Nanobody variants against the Mesorhizobium translation repressor RelE

The nanobody covers a surface of RelE where a strand near the N terminus lies alongside helices, presenting a mix of nonpolar side chains, charges and exposed backbone.

The RelE sequence is: MTWRVEFTPRAEKDIERLSTKDQRRILEFLNQRVSAHPNPRALAKRLTGTKEEAWRFRVGDHRIITQFQDSRLVVLVVEVGNRREVYR

The starting nanobody (VHH) is: QVQLVETGGGLVQPGGSLRLSCTASGLLFGLYHMYWVRQAPGKGLEWLSEINLVGSSTSYADSVKGRFTISRDNAKNTLYLQMNSLQPDDTAVYFCAKNNVGTPLRDVEGYYWGQGTQVTVSS

Predicted complex (target, then binder):
């Protein structure tokens, strides 16, 4: 089972501001660990208090906020931020 | 502004080979699944191939499997299609394309396309 990784315009802008090194680290994590995992939610923490179901991955100093679209087998990256930012 | 520009088309004899290139600008190329599609004279669009963000996973339509190879070089913002064993039925305008968020798999009309490059296979 292989999950496709997609990015919202917001997530693309977030990633654009990062160093090339951080961009590669995030993409490698998403494509090598998340995409190929039979249960990618197991690598993430479910966020509470969000309007839509959202899941957080951690990569280095960054957190990656995602939504899963099970019918399409898509992991949608909606936001990338610094780990200091609290998401409630 | 996003631009996809295809090059490398031309006239080739049956059995010949061509390598198409697609240069992308105005986007972070490595965030996109990329595709090759083609349109033969008087026909609809045909999905040919897909490559994931880093080039580690590819897929092909049965009509081209074994003859065409998709690849990408993210450092150069470039997508490639190596086409071998070309036959007259491969005559078409070839487009590179990228996904848009939420586009159903293989819904080629929902992709963003370049201008295309003409490939003609004839004696």
């Amino acid at each position: 089972m292989t999950w496709r990784v997609e990015f919202t315009p917001r997530a693309e802008k977030d990633i654009e501001r990062l160093s090339t090194k951080d961009q590669r680290r995030i993409l490698e994590f998403l494509n090598q660990r998340v995409s190929a995992h039979p249960n990618p939610r197991a690598l993430a923490k479910r966020l509470t208090g969000t309007k839509e179901e959202a899941w957080r991955f951690r990569v280095g100093d960054h957190r990656i906020i995602t939504q899963f679209q099970d019918s399409r087998l898509v992991v949608l990256v909606v936001e990338v931020g610094n780990r200091r930012e609290v998401y409630r | 502004q996003v631009q996809l520009v295809e090059t490398g088309g031309g006239l080739v004899q049956p059995g010949g080979s061509l390598r198409l290139s697609c240069t992308a600008s105005g986007l972070l190329f490595g965030l996109y699944h990329m595709y090759w599609v083609r349109q033969a004279p008087g026909k609809g669009l045909e999905w040919l191939s897909e490559i994931n963000l880093v080039g580690s996973s590819t897929s092909y339509a049965d009509s081209v499997k074994g003859r065409f190879t998709i690849s990408r070089d993210n450092a150069k913002n470039t997508l490639y299609l190596q086409m071998n064993s070309l036959q007259p039925d491969d005559t078409a305008v070839y487009f590179c394309a990228k996904n848009n968020v939420g586009t159903p798999l293989r819904d080629v009309e929902g992709y963003y396309w370049g201008q295309g490059t003409q490939v003609t296979v004839s004696s």

On the target, the strand includes R4, V5, E6 and F7, while helices supply E12, I15, E16, Q23, L27, N31 and R72. Numbering runs sequentially along each chain rather than by an antibody scheme. Every mutation is in the binder and is made on the current lead, the best design so far. All structures and binding changes here are computational predictions, not laboratory observations.

1. Problem: What do L31->V and Y32->K in CDR1 do to the starting design? Solution: The result is expected to be a much weaker binder, so the start remains the current lead. Binder L31 rests against target F7, E12, I15 and L27, while binder Y32 hydrogen-bonds to target E12. The variant cannot be placed reliably. A shorter nonpolar side chain and a missing ring could each loosen the fit.

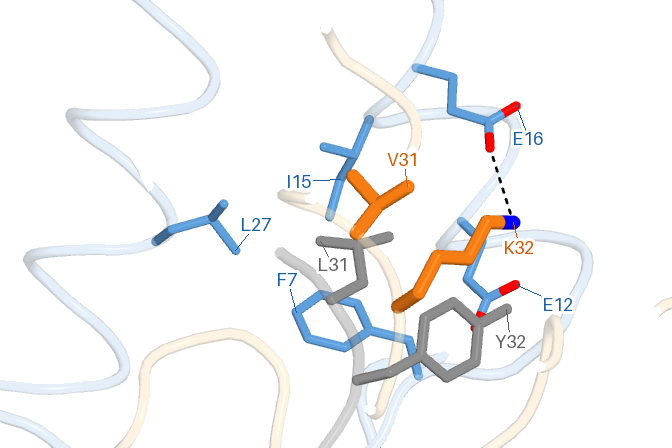
L31->V and Y32->K near target F7, E12 and I15, with old side chains gray, new ones orange and target residues blue. Here and below, any dashes link polar atoms that lie close in one sampled model; some don't hold up in repeat predictions, and the text doesn't count them.

2. Problem: How does the design fare with H33->Y in CDR1 and L105->I in CDR3? Solution: It is expected to be a much stronger binder and becomes the current lead. Before and after, both positions lie against target R4, and residue 33 hydrogen-bonds to the backbone of target V5. These unchanged contacts do not explain the gain. A closer fit around the arginine is plausible, but neither mutation can be credited alone.

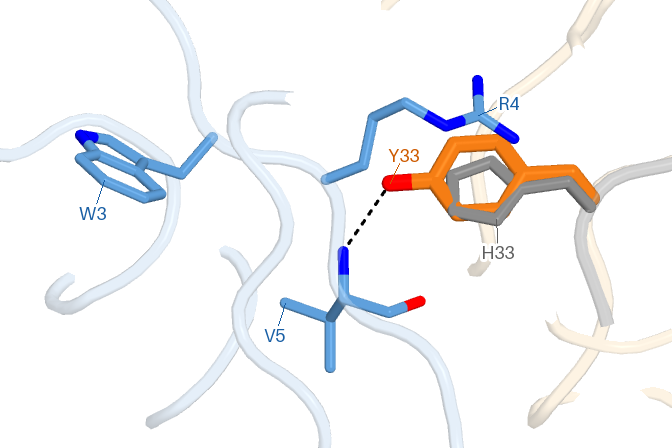
H33->Y beside target W3, R4 and V5.

3. Problem: What follows from L31->W in CDR1 with E50->R in CDR2? Solution: A much weaker binder is expected, and neither mutation is kept. No dependable complex emerges. Tryptophan may crowd the site between target F7 and I15, while arginine replaces the salt-bridge partner of target R4 with a like charge.

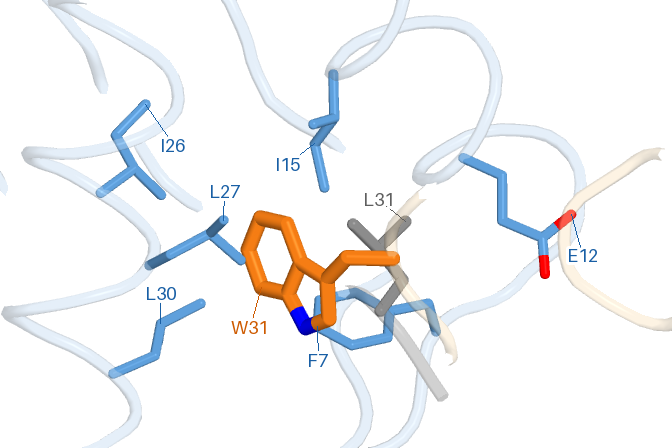
L31->W among target F7, E12, I15 and L27.

4. Problem: What if G30->I in CDR1 accompanies L53->P in CDR2? Solution: Predicted binding is about the same, and the current lead stands. Where glycine only grazes target L27, isoleucine packs against it and Q23. Proline keeps leucine's contact with target N31 but loses F7. Binder V54 gains contact with target L27 and E28, while binder Y33 loses its bond to target V5. Gains and losses may cancel.

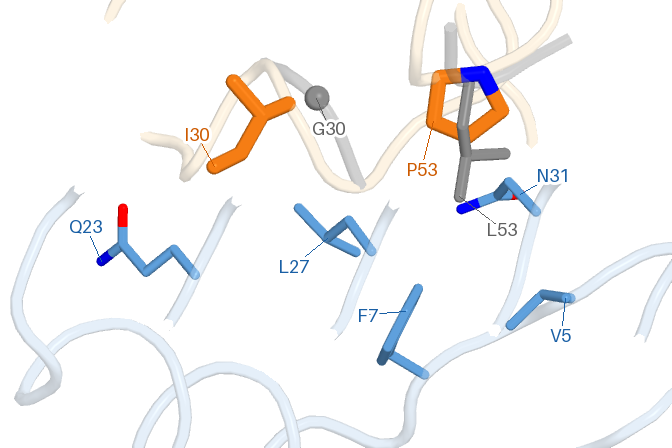
L53->P and G30->I with target F7, Q23, L27 and N31.

5. Problem: How do L28->Q and G30->Y in CDR1 compare with the current lead? Solution: This design is expected to be a weaker binder and is set aside. Glutamine hydrogen-bonds to the backbone of target E12 and E16 but gives up leucine's packing on E12 and I15. Tyrosine reaches target I15, Q23 and L27, hydrogen-bonding to Q23, and binder T103 gains a backbone bond to target R72. However, binder L31 leaves target L27, and binder Y32 stops packing on target E12. The lost packing may outweigh the new bonds.

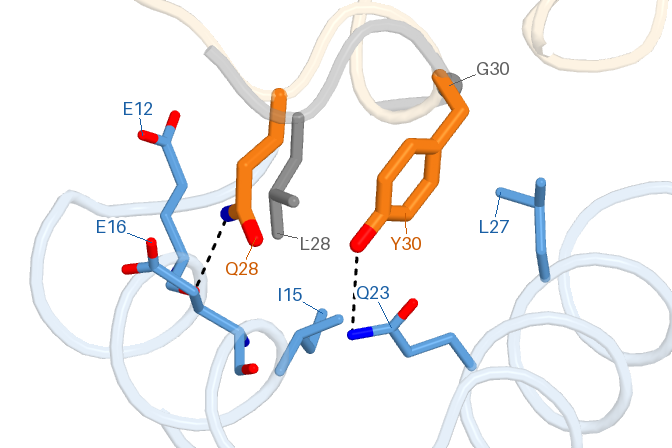
L28->Q and G30->Y with target E12, I15, E16, Q23 and L27.

6. Problem: What comes of L53->S in CDR2 plus I105->D in CDR3? Solution: The pair is expected to make a much weaker binder and is dropped. In the current lead, L53 covers target F7 and N31, and binder I105 leans on target R4. The variant's placement is uncertain, but both mutations remove nonpolar surface, which a negative charge near the arginine apparently cannot make up for.

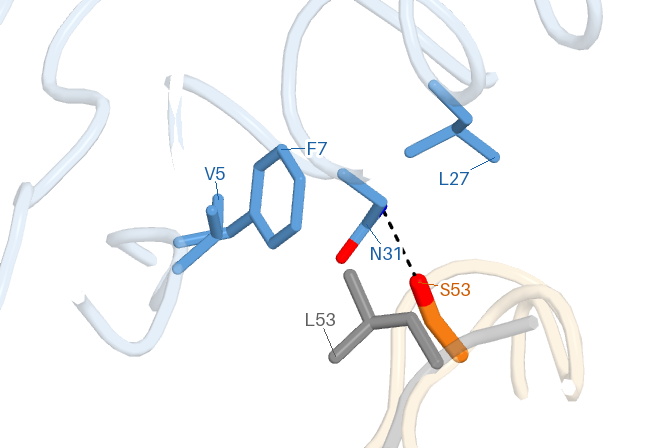
L53->S near target V5, F7, L27 and N31.

7. Problem: What is the effect of G30->I in CDR1 with G110->K in CDR3? Solution: The design is expected to be a stronger binder, and both mutations enter the current lead. Isoleucine again packs against target Q23 and L27, a surface glycine hardly reaches. Residue 110 makes no lasting target contact in either form. The added packing is the likelier cause, although an indirect effect of lysine cannot be excluded.

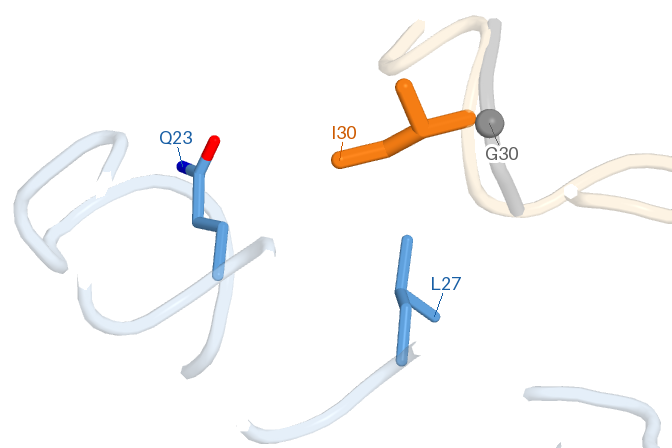
G30->I beside target Q23 and L27.

8. Problem: Where do L53->W in CDR2 and T103->I in CDR3 leave the design? Solution: It is expected to be a much weaker binder, so the current lead holds. Leucine here contacts only target F7, whereas tryptophan also reaches V5, L27, L30 and N31. Residue 103 just brushes target R72 either way. Binder Y33 loses its bond to the target V5 backbone, suggesting that extra bulk can disturb a neighboring interaction.

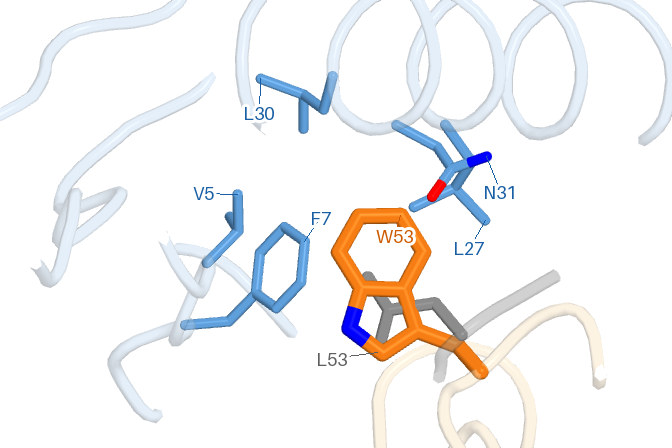
L53->W among target V5, F7, L27, L30 and N31.

9. Problem: What does Y32->R in CDR1 do alone? Solution: A weaker binder is expected, and tyrosine stays. Arginine forms a salt bridge with target E12 in place of tyrosine's hydrogen bond and packing. Meanwhile, binder L28 loses its backbone bond to target E12 and its contact with I15. Pairing the charges seems to come at the cost of how the loop sits.

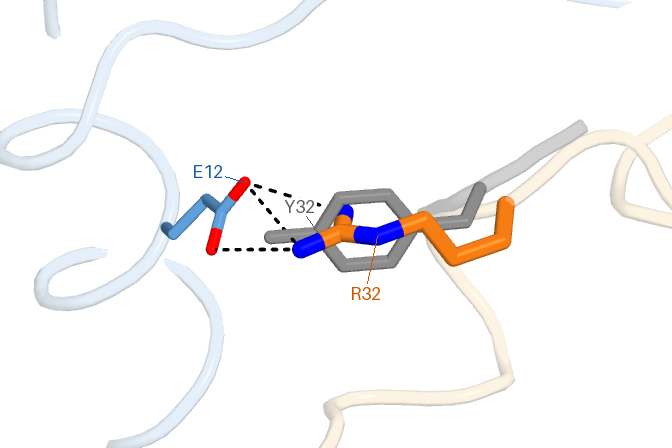
Y32->R beside target E12.

10. Problem: How does L28->R in CDR1 combine with V54->N in CDR2? Solution: The combination is expected to be a much weaker binder and is not retained. Binder L28 lies across target E12, I15 and E16, and binder V54 meets target N31. With no trustworthy structure for the variant, lost nonpolar packing is only an inference, but the nearby glutamates do not appear to rescue the arginine design.

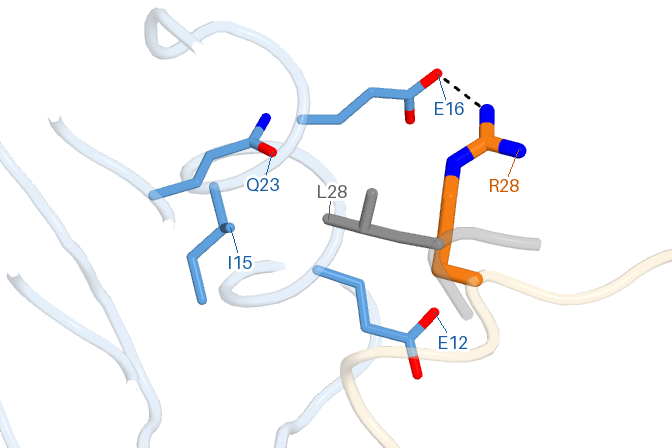
L28->R near target E12, I15, E16 and Q23.

11. Problem: What happens with I105->P in CDR3? Solution: This is expected to be a stronger binder and takes over as the current lead. Proline packs against target R4 just as isoleucine does, so the contacts do not account for the difference. Its ring restricts the backbone and may hold the loop in a suitable shape.

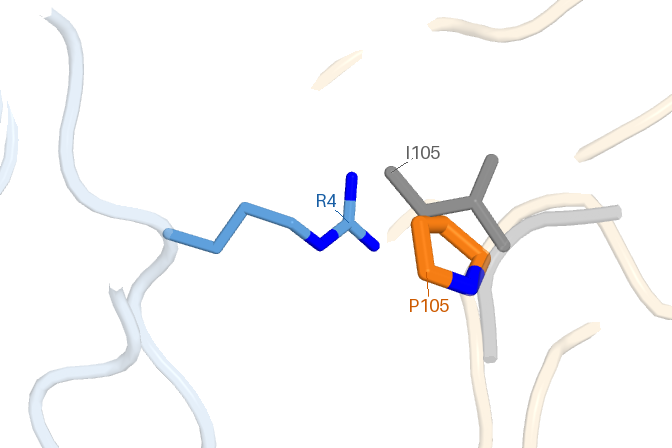
I105->P beside target R4.

12. Problem: What results from Y33->F and Y35->H in CDR1? Solution: Together they are expected to give a much weaker binder, and both tyrosines remain. Phenylalanine still lies against target R4 but lacks a hydroxyl and loses the bond to the V5 backbone. Histidine makes no stable contact where binder Y35 hydrogen-bonds to target R4. The missing bonds probably matter, though their shares cannot be separated.

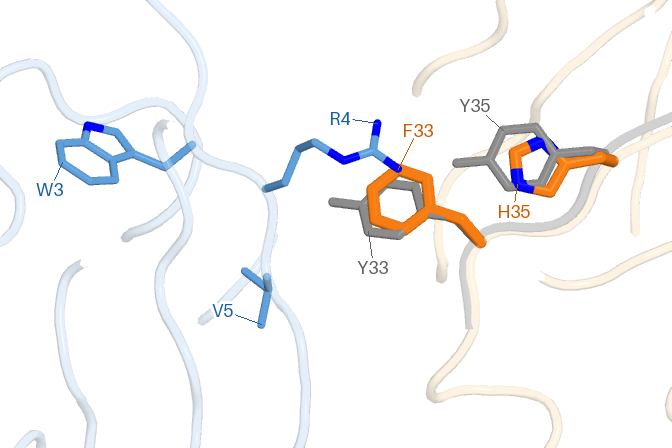
Y33->F and Y35->H with target W3, R4 and V5.

13. Problem: How does CDR1 respond to L31->F with Y33->K? Solution: The variant is expected to be a much weaker binder and goes no further. Its position on RelE is unresolved. Phenylalanine may fit poorly in leucine's place by target F7 and I15, and lysine puts a positive charge where tyrosine's ring meets target R4.

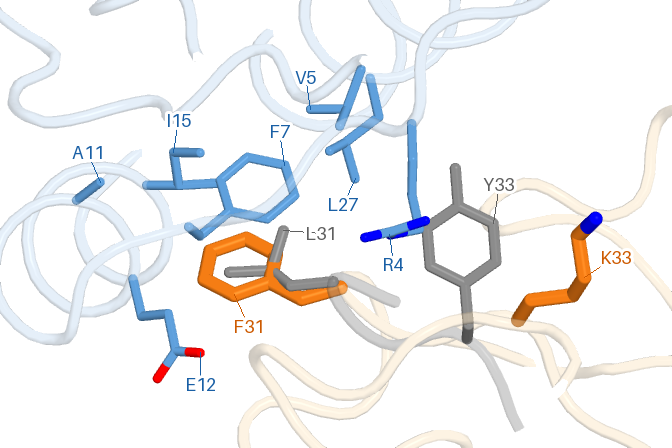
L31->F and Y33->K with target R4, V5, F7, E12 and I15.

14. Problem: What about I30->E and Y32->V, also in CDR1? Solution: The expectation is a much weaker binder, leaving the current lead unchanged. No convincing binding geometry is found. Glutamate brings charge to where isoleucine packs on target Q23 and L27, and valine cannot supply tyrosine's hydrogen bond to target E12. Either could be responsible.

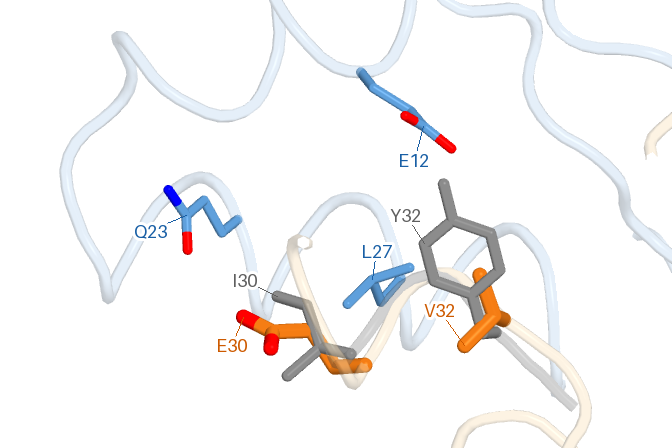
I30->E and Y32->V near target E12, Q23 and L27.

15. Problem: What does L27->N in the binder's CDR1 change? Solution: On its own it is expected to yield a much weaker binder, so leucine is kept. That leucine only skims target E12, and the variant has no reliable placement, so direct contacts offer no explanation. The side chain may instead support the shape of CDR1.

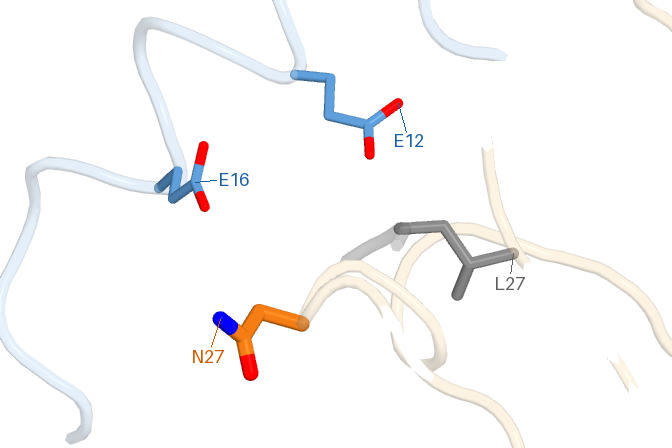
Binder L27->N, laid onto the earlier design's pose, near target E12 and E16.

16. Problem: How does L31->F in CDR1 fare alongside T103->S in CDR3? Solution: This design is expected to be a much weaker binder and is discarded. Its contacts cannot be assigned with confidence. Binder T103 bonds to target R72 through its backbone, which serine could also do. Suspicion therefore falls on replacing leucine against target F7, I15 and L27, though no design isolates that mutation.

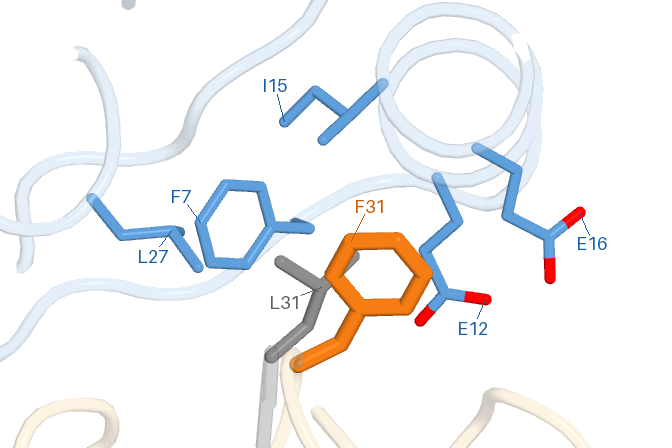
L31->F among target F7, E12, I15 and L27.

17. Problem: What is the outcome of E50->Q and L53->I in CDR2? Solution: A much weaker binder is expected, and the current lead stays. Neutral glutamine loses the salt bridge to target R4 and finds no steady contact instead. Isoleucine keeps leucine's contact with target F7, but binder Y33 loses its bond to target V5. The lost charge is a plausible cause, and isoleucine's different branching may contribute.

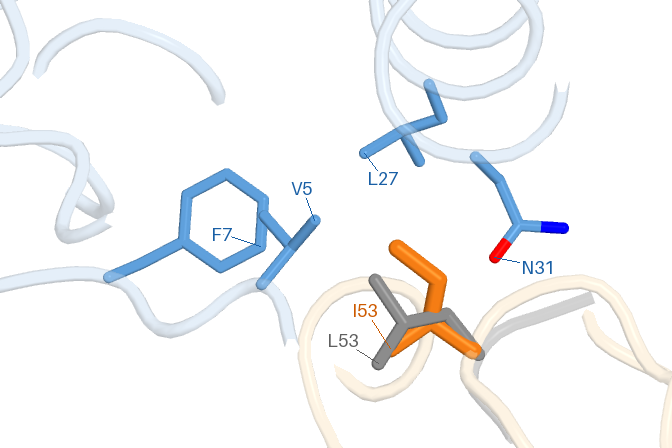
L53->I near target V5, F7, L27 and N31.

The best overall is design 11, which carries G30->I, H33->Y, L105->P and G110->K relative to the start. It is expected to be a much stronger binder than the starting nanobody, and its interface is predicted with confidence.

Its sequence is: QVQLVETGGGLVQPGGSLRLSCTASGLLFILYYMYWVRQAPGKGLEWLSEINLVGSSTSYADSVKGRFTISRDNAKNTLYLQMNSLQPDDTAVYFCAKNNVGTPPRDVEKYYWGQGTQVTVSS

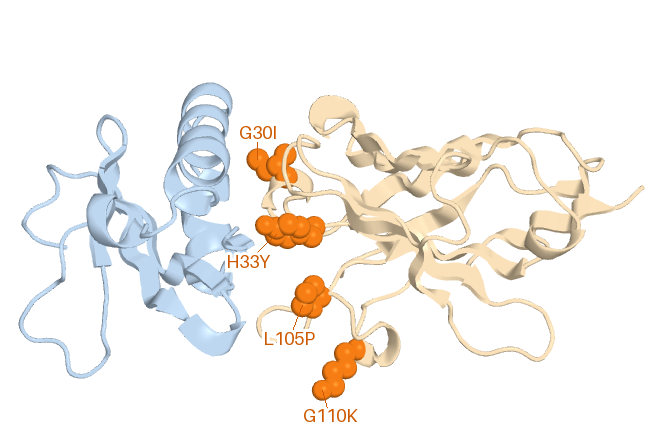
The final complex, with RelE pale blue, the nanobody pale orange and side chains that differ from the start as orange spheres.

Against RelE's helices, the predictions favor medium-sized aliphatic side chains in CDR1: L28 on target E12, I15 and E16, I30 on target Q23 and L27, and L31 between target F7, I15 and L27. At binder position 32, tyrosine is preferred to arginine as a partner for target E12.

Along the strand, they favor surrounding target R4 with the binder's acidic E50, hydrogen-bonding Y35, and the rings of Y33 and P105, with Y33 also bonding to the target V5 backbone. Nonpolar binder L53 and V54 cover target F7 and N31, and the backbones of binder G102 and T103 bond to target E6 and R72.

The predictions disfavor designs that resize binder L31, put polar or charged groups at the aliphatic positions, add bulk at 53, or remove the polar partners of target R4 and V5, although most of this evidence comes from paired mutations. They also favor keeping binder L27, despite how little of the target it touches.